# A nanobody for ubiquitin-related modifier 1

The target is the eukaryotic ubiquitin-related modifier 1 homolog: MNSELEITLNFSGGAELLFGKIKLHTVKLPSQETWCMKKLLVWIKENLLKERPELFLQGGTVRPGILVLVNNADWELVGQLDYNLQNKDEIVFISTLHGG

The starting nanobody is: QVQLVESGGGLVQAGDSLRLSCAASGRYFRYFSMGWFRQALGKEREFVAVIEGIGGSTYYTDSVKGRFTISRDNAKNTVYLQMNSLKPEDTAVYYCARPYGDFDSDDVDESDVRYWGQGTQVTVSS

Folding the sequences together gives this model.
Amino acid sequence: MNSELEITLNFSGGAELLFGKIKLHTVKLPSQETWCMKKLLVWIKENLLKERPELFLQGGTVRPGILVLVNNADWELVGQLDYNLQNKDEIVFISTLHGG
Amino acid sequence: QVQLVESGGGLVQAGDSLRLSCAASGRYFRYFSMGWFRQALGKEREFVAVIEGIGGSTYYTDSVKGRFTISRDNAKNTVYLQMNSLKPEDTAVYYCARPYGDFDSDDVDESDVRYWGQGTQVTVSS
Repeated sequence: MNSELEITLNFSGGAELLFGKIKLHTVKLPSQETWCMKKLLVWIKENLLKERPELFLQGGTVRPGILVLVNNADWELVGQLDYNLQNKDEIVFISTLHGG
Repeated sequence: QVQLVESGGGLVQAGDSLRLSCAASGRYFRYFSMGWFRQALGKEREFVAVIEGIGGSTYYTDSVKGRFTISRDNAKNTVYLQMNSLKPEDTAVYYCARPYGDFDSDDVDESDVRYWGQGTQVTVSS
């Protein structure tokens, strides 16, 4: 039994600029906690986001124009903010609007 | 789920060219880096080339620079490896790879790969 969830976060399409231009982040989270996408977004804001949080998060969710994929599926297919993370999940955030 | 199917391997002579293809499933292909790795008999699988999904920049291991070209066709969900001036040391099983996310460097190793193809054999005789 793993004591940590290990997930990967990828920021692309310009979103990486808010994270010091680093696209890929391998993250270890305590597995004793339940991690949903909503909790993950707060964690990202507090631990990875370098600047301009309004360009990533709005109203407790991602800014409009950010595509969110969970294991190569649009997150709306798996419950969006309520999706519970699994070990080895690939979570991708792609800014699809230029200059956003 | 992403499935990767390689084709185009075979037996060729040193100095020949060969083009590998990899067909990927899924509708989000254009957002991800795609790459090629190879494994020679008795050796660890090693990075060969990667192409970014967004931006389209390419990166190569030193031993293939100037000889191999990676490219992609997003309309066909396909990535290619054009291999020119082949040498016996290029003999290996070549694997198509989809890394986690989109990479912008040649610092990609096996642990960065989410989905692998089954591999295609390339044999270069002297």

The site spans target strand residues Thr8, Asn10, Ser12, Leu24, Leu67, Leu69, Glu90, Val92 and Ile94, with loop residues Gly13, Lys21, Ile22, Lys23, Asn72 and Asp74. Numbering runs sequentially along each chain, without an antibody scheme.

Every structure and binding effect described here is computed, not measured. Each variant is built by substituting nanobody residues in the incumbent, the best design so far, and is compared with it. The first incumbent is the starting nanobody, which has no reliably modelled position on the target.

## The CDR3 and CDR1 loops

Problem: What does Tyr115Pro, at the end of CDR3, do to predicted binding?

Solution: It goes down. Proline removes an aromatic ring and restricts the backbone, but neither design docks reliably, so no particular contact can be blamed.

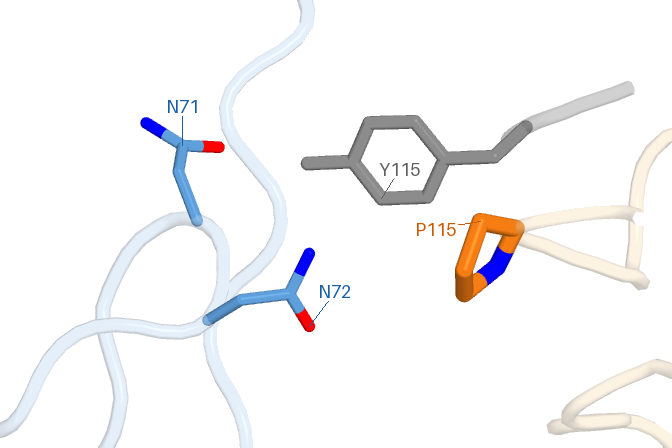
Tyr115Pro is shown with target Asn71 and Asn72, with the old side chain gray, the new one orange and target residues blue. Throughout, dashed lines are the polar contacts of just the one model drawn; the description keeps to bonds found in a majority of the models.

Problem: How does Tyr28Met in CDR1 fare alongside Tyr100Phe, Asp102Val and Tyr115Trp in CDR3?

Solution: The variant is a poorer predicted binder. Three hydroxyls and a negative charge give way to more hydrophobic side chains, and the placement remains uncertain.

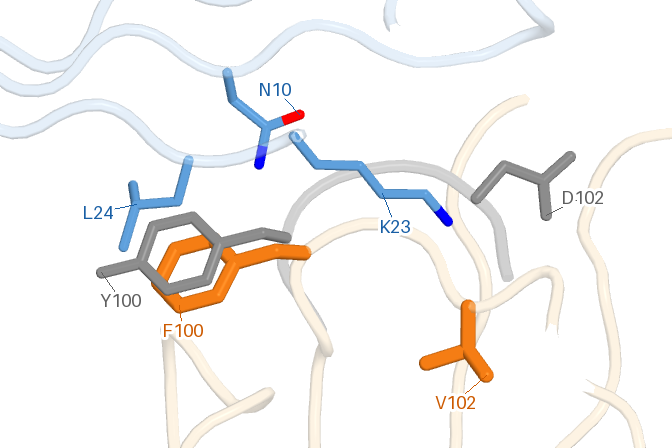
Tyr100Phe and Asp102Val are shown with target Asn10, Lys23 and Leu24.

Problem: What follows from Arg98Tyr, at the base of CDR3?

Solution: Computed binding goes down. A flexible cation becomes a neutral ring, though without a dependable pose on either side the cause stays open.

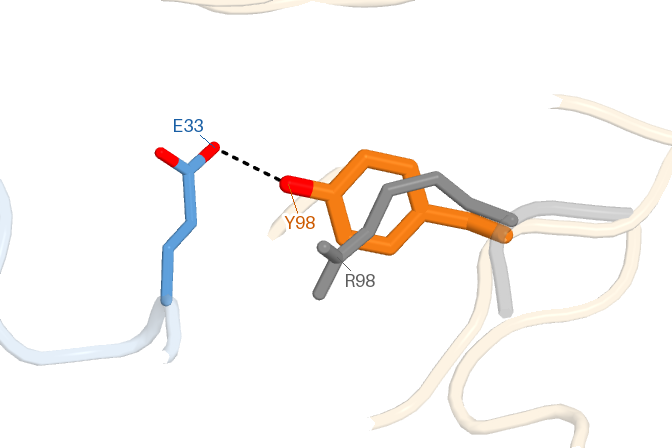
Arg98Tyr is shown with target Glu33.

Problem: What if Gly101Ala and Asp102Gly move a glycine one step along CDR3?

Solution: This makes a poorer predicted binder. The pair relocates backbone flexibility and removes a charge, without producing a settled complex.

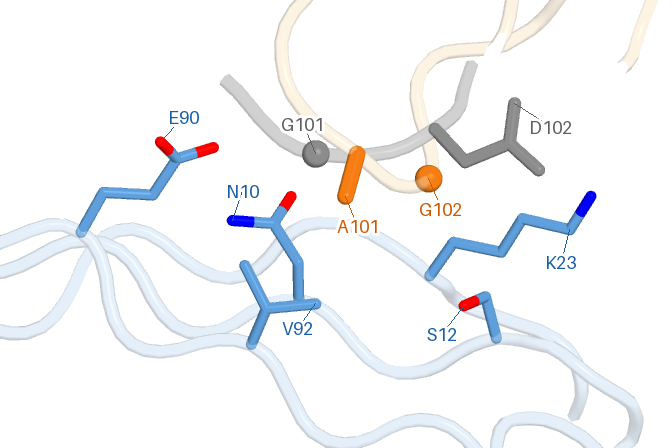
Gly101Ala and Asp102Gly are shown with target Asn10, Ser12, Lys23, Glu90 and Val92.

Problem: How do Tyr28Phe in CDR1 and Gly101Ala, Phe103Tyr and Asp107Ser in CDR3 perform together?

Solution: Predicted binding goes down. The chemical changes are modest, and there are no trustworthy contacts to explain their effect. The starting nanobody remains the incumbent.

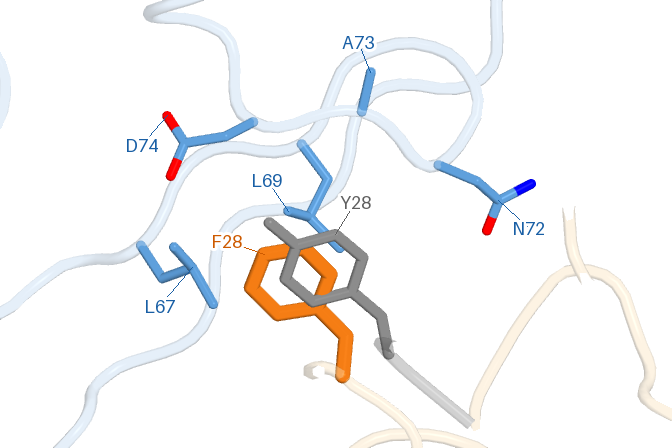
Tyr28Phe is shown with target Leu67, Leu69, Asn72, Ala73 and Asp74.

## Along CDR3

Problem: What comes of pairing Phe103Leu with Asp104Asn in the middle of CDR3?

Solution: Computed binding goes up sharply, and a well-defined pose replaces the uncertain one. Leu103 packs against target Leu24, a natural match of aliphatic side chains. Asn104 lies against target Lys23 and hydrogen-bonds to the backbone of target Lys21, plausibly because its amide can donate a hydrogen bond where aspartate cannot. This variant cannot divide the credit, and both substitutions enter the new incumbent.

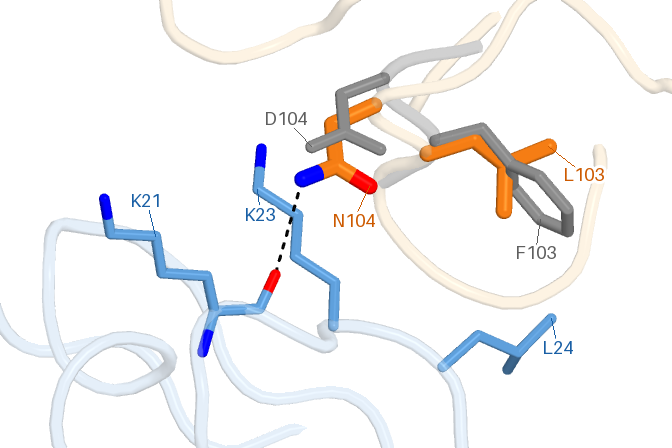
Phe103Leu and Asp104Asn are shown with target Lys21, Lys23 and Leu24.

Problem: Just before that pair, what is the effect of Gly101Ala with Asp102Tyr?

Solution: The result is a much poorer predicted binder, with no reliable pose. In the incumbent, Gly101 makes a backbone hydrogen bond to target Glu90, while Asp102 makes one to target Asn10 and forms a salt bridge with target Lys23. Tyrosine cannot supply that charge, and added bulk at either position may crowd the closely held backbone.

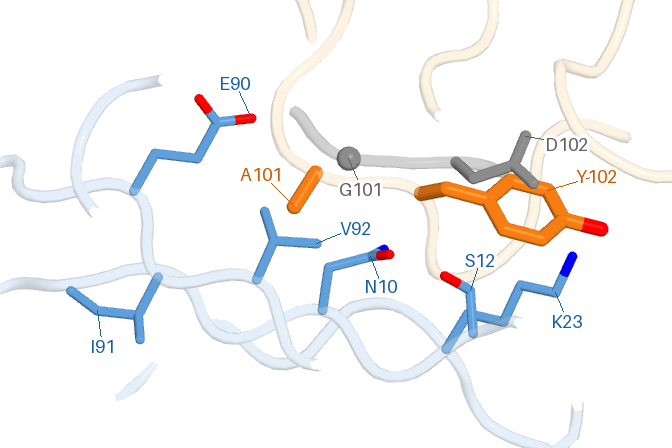
Gly101Ala and Asp102Tyr are shown with target Asn10, Ser12, Lys23, Glu90 and Val92.

Problem: What happens with Arg98Lys and Tyr115Arg, at opposite ends of CDR3?

Solution: Predicted binding goes down steeply, and the docking becomes uncertain. The incumbent's Arg98 forms a salt bridge with target Glu90, while Tyr115 only grazes target Asn71 and Glu90. Lysine keeps the charge but lacks arginine's reach and forked head, which may matter, although either substitution could be responsible.

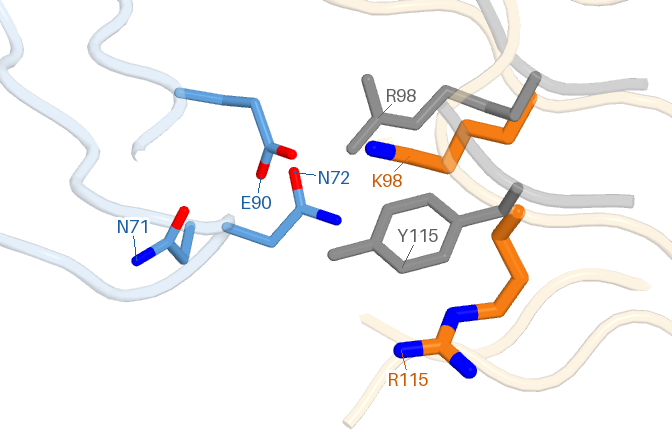
Arg98Lys and Tyr115Arg are shown with target Asn71, Asn72 and Glu90.

Problem: Where do Pro99Arg and Asp102Ser, both in CDR3, take the design?

Solution: Computed binding goes far down, and the nanobody adopts another pose. Pro99 only brushes target Glu90, and Arg99 finds no consistent partner. Ser102 packs against and hydrogen-bonds to target His25, replacing aspartate's links to target Asn10 and Lys23. Losing the salt bridge, proline's rigidity or both could explain the move.

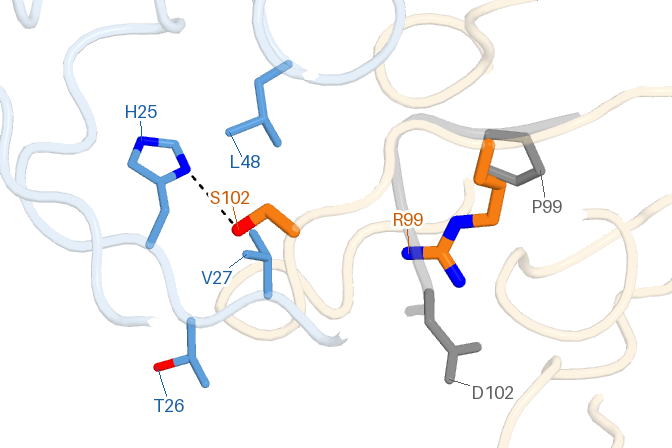
Pro99Arg and Asp102Ser are shown with target His25, Thr26, Val27 and Leu48.

Problem: How does the single CDR3 substitution Tyr100Gln compare?

Solution: It gives a far poorer predicted binder. Tyr100 rests against target Thr8, Leu24 and Glu90, whereas Gln100, in a different pose, scarcely reaches target Thr34. In this background, glutamine apparently cannot replace the ring's broad packing surface.

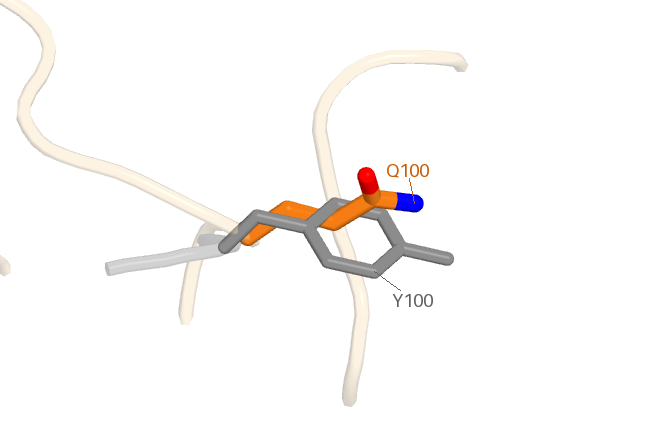
Tyr100Gln is shown with no target residue near enough to draw.

## The CDR1 side of the interface

Problem: What does Tyr28Ala do in CDR1?

Solution: Predicted binding goes down heavily, and the pose is no longer dependable. Tyr28 covers target Leu67, Leu69 and Asn72. Alanine's methyl group is presumably too small to bury that largely hydrophobic patch.

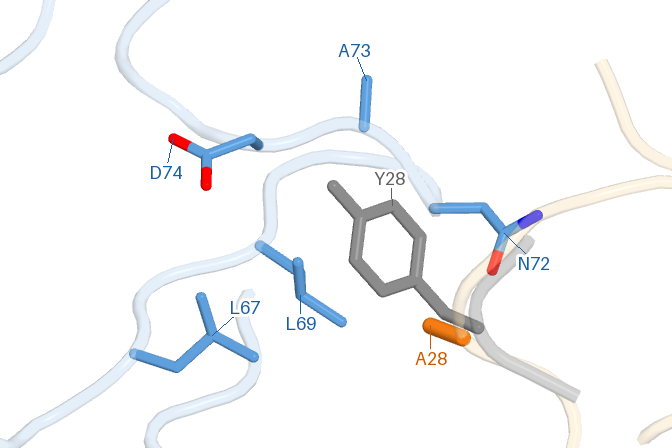
Tyr28Ala is shown with target Leu67, Leu69, Asn72, Ala73 and Asp74.

Problem: And Phe32Tyr, farther along the same loop?

Solution: This variant is a better predicted binder and becomes the incumbent. Both rings pack against target Leu69 and Val92, so the hydroxyl has no evident new partner. Elsewhere, the Tyr100 backbone gains a hydrogen bond to target Asn10, and Tyr115 gains one to target Asn72. The benefit may come indirectly, from a small adjustment in how the loops sit.

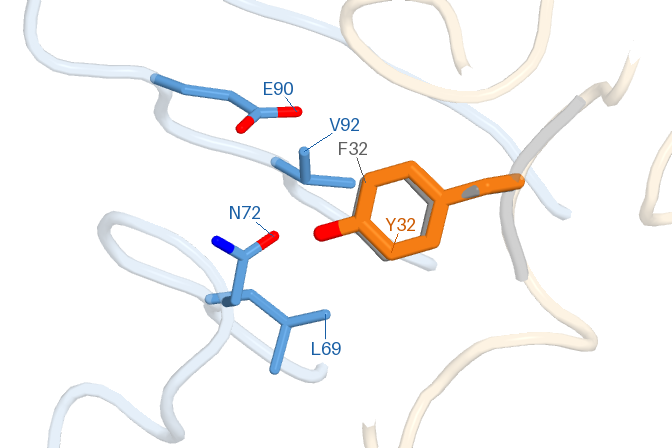
Phe32Tyr is shown with target Leu69, Asn72, Glu90 and Val92.

## CDR3 and its neighboring loops

Problem: What is the effect of Arg114Asn, late in CDR3?

Solution: Computed binding goes down sharply, leaving no convincing pose. Arg114 makes only glancing contact with target Glu90, too little to explain the loss. It may contribute through the loop's shape or overall charge.

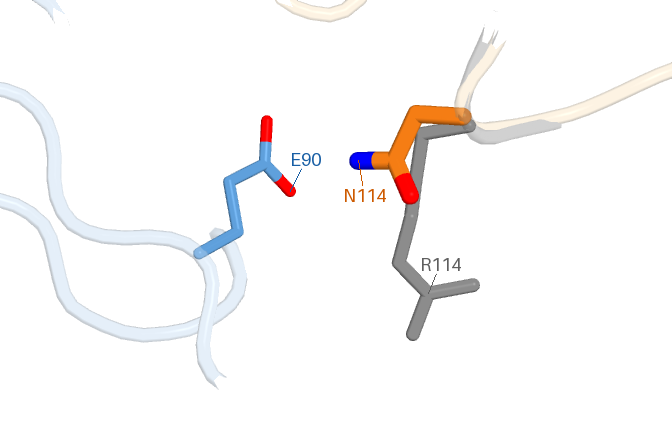
Arg114Asn is shown with target Glu90.

Problem: What if Arg114Asn comes together with Tyr100Lys?

Solution: The pair makes a much poorer predicted binder, again without a secure placement. Tyr100 packs against target Thr8, Leu24 and Glu90, and its backbone bonds to target Asn10. Lysine restores the net charge lost with Arg114, but that is not enough. Since Arg114Asn is already costly alone, lysine's own effect is unclear.

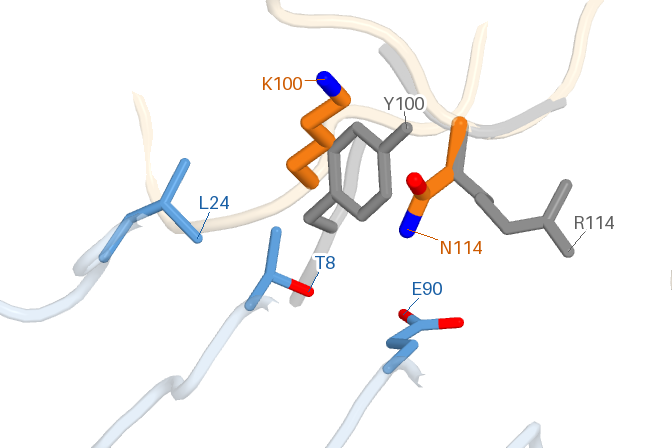
Tyr100Lys and Arg114Asn are shown with target Thr8, Leu24 and Glu90.

Problem: What happens when Asn104Asp returns this CDR3 position to its starting residue?

Solution: Predicted binding goes down. Asn104 packs against target Lys23 and hydrogen-bonds to the backbone of target Lys21 and Lys23. Asp104 trades these for a salt bridge with that same Lys23, while Tyr28 picks up contact with target Ala73. The neutral amide's backbone bonds seem worth more than a second charge pair with a lysine that Asp102 already engages in the incumbent.

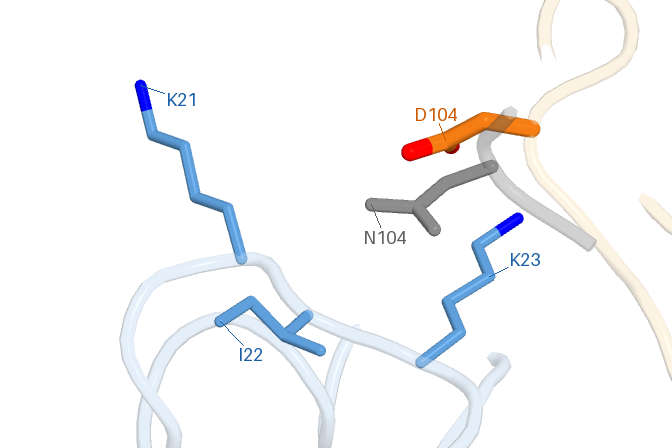
Asn104Asp is shown with target Lys21, Ile22 and Lys23.

Problem: How does Tyr28Met in CDR1 combine with Tyr100Glu, Gly101Tyr and Tyr115Leu in CDR3?

Solution: Computed binding goes down a long way, and the pose becomes unreliable. The variant removes the rings that pack at 28 and 100, along with Tyr115's hydrogen bond to target Asn72. Glu100 may repel target Glu90, and Tyr101 may crowd the spot where glycine skims target Asn10, Glu90 and Val92. These possibilities cannot be separated.

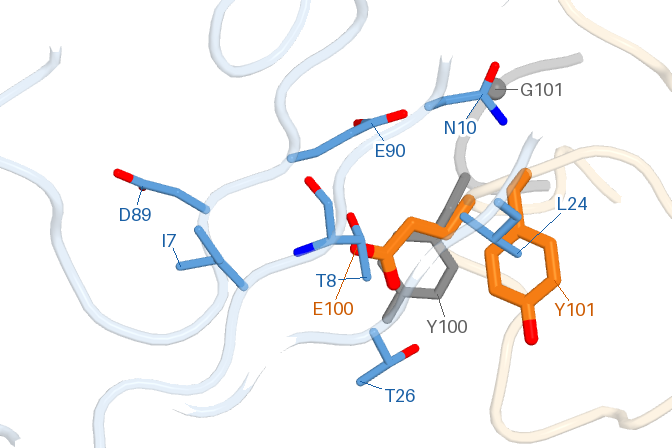
Tyr100Glu and Gly101Tyr are shown with target Thr8, Asn10, Leu24 and Glu90.

Problem: What do Tyr100Lys, Asp112Asn, Val113Tyr and Arg114Asn do together in CDR3?

Solution: They yield a better predicted binder, and all four enter the incumbent. Lys100 retains packing against target Thr8 and Glu90, bringing a complementary charge, but gives up tyrosine's links to target Leu24 and Asn10. Asn114 hydrogen-bonds to target Glu90, which arginine only grazes, and Asp102 gains packing against target Ser12.

Tyr100Lys with Arg114Asn fares badly by itself, so the difference lies with Asp112Asn, Val113Tyr or both. Their contacts do not explain it: either residue at 112 packs against target Leu24, and neither at 113 touches the target consistently. They may act through loop shape or charge balance.

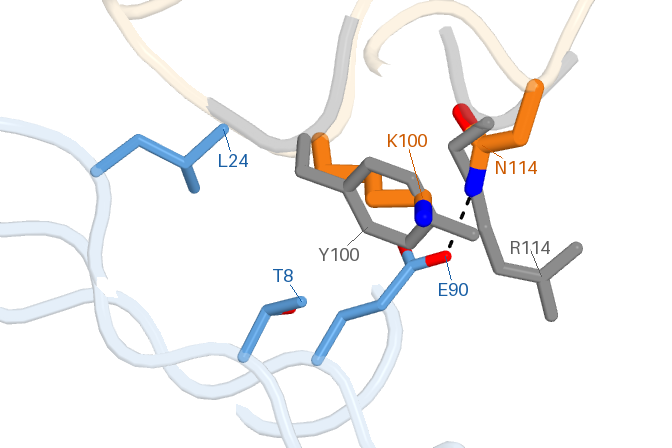
Tyr100Lys and Arg114Asn are shown with target Thr8, Leu24 and Glu90.

Problem: What results from Ile54Leu in CDR2 with Asn114Asp in CDR3?

Solution: Predicted binding goes down substantially, and the pose shifts. Ile54 packs against target Ser12 and Gly13, while Leu54 only brushes target Gly13 and Ile94. Asp114 loses the hydrogen bond to target Glu90, plausibly because like charges repel, and Tyr115 loses its bond to target Asn72. Either substitution may contribute, and neither is kept.

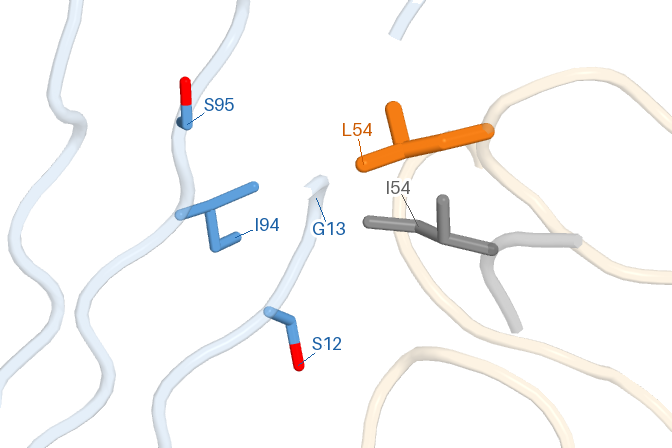
Ile54Leu is shown with target Ser12, Gly13, Ile94 and Ser95.

## The whole interface

The best design carries Phe32Tyr, Tyr100Lys, Phe103Leu, Asp104Asn, Asp112Asn, Val113Tyr and Arg114Asn. It is a far better predicted binder than the start, with a confidently modelled interface.

Its sequence is: QVQLVESGGGLVQAGDSLRLSCAASGRYFRYYSMGWFRQALGKEREFVAVIEGIGGSTYYTDSVKGRFTISRDNAKNTVYLQMNSLKPEDTAVYYCARPKGDLNSDDVDESNYNYWGQGTQVTVSS

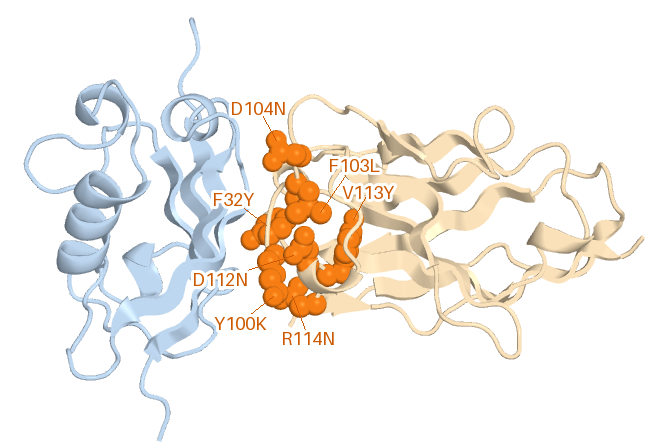
The final complex shows the target in pale blue and the nanobody in pale orange, with side chains that differ from the start as orange spheres.

The predictions favor aromatic cover for the target's hydrophobic patch of Leu67, Leu69, Val92 and Ile94, supplied by nanobody Tyr28, Tyr31 and Tyr32. Nanobody Ile54 fits against target Ser12 and Gly13, while Leu103 and Asn112 meet target Leu24.

Around target Lys23, they favor acidic partners at nanobody positions 52 and 102, but a neutral amide at 104 to bond with the target backbone. Target Glu90 is served by nanobody Lys100 and Asn114, a pair favored only in the company of Asn112 and Tyr113. Nanobody Arg98 and Tyr115 provide hydrogen bonds to target Asn72.

The predictions argue against shrinking nanobody Tyr28, placing glutamine at 100 or restoring aspartate at 104. Less directly, because these changes come in combinations, they discourage enlarging Gly101, replacing Asp102 or pointing acidic side chains toward target Glu90.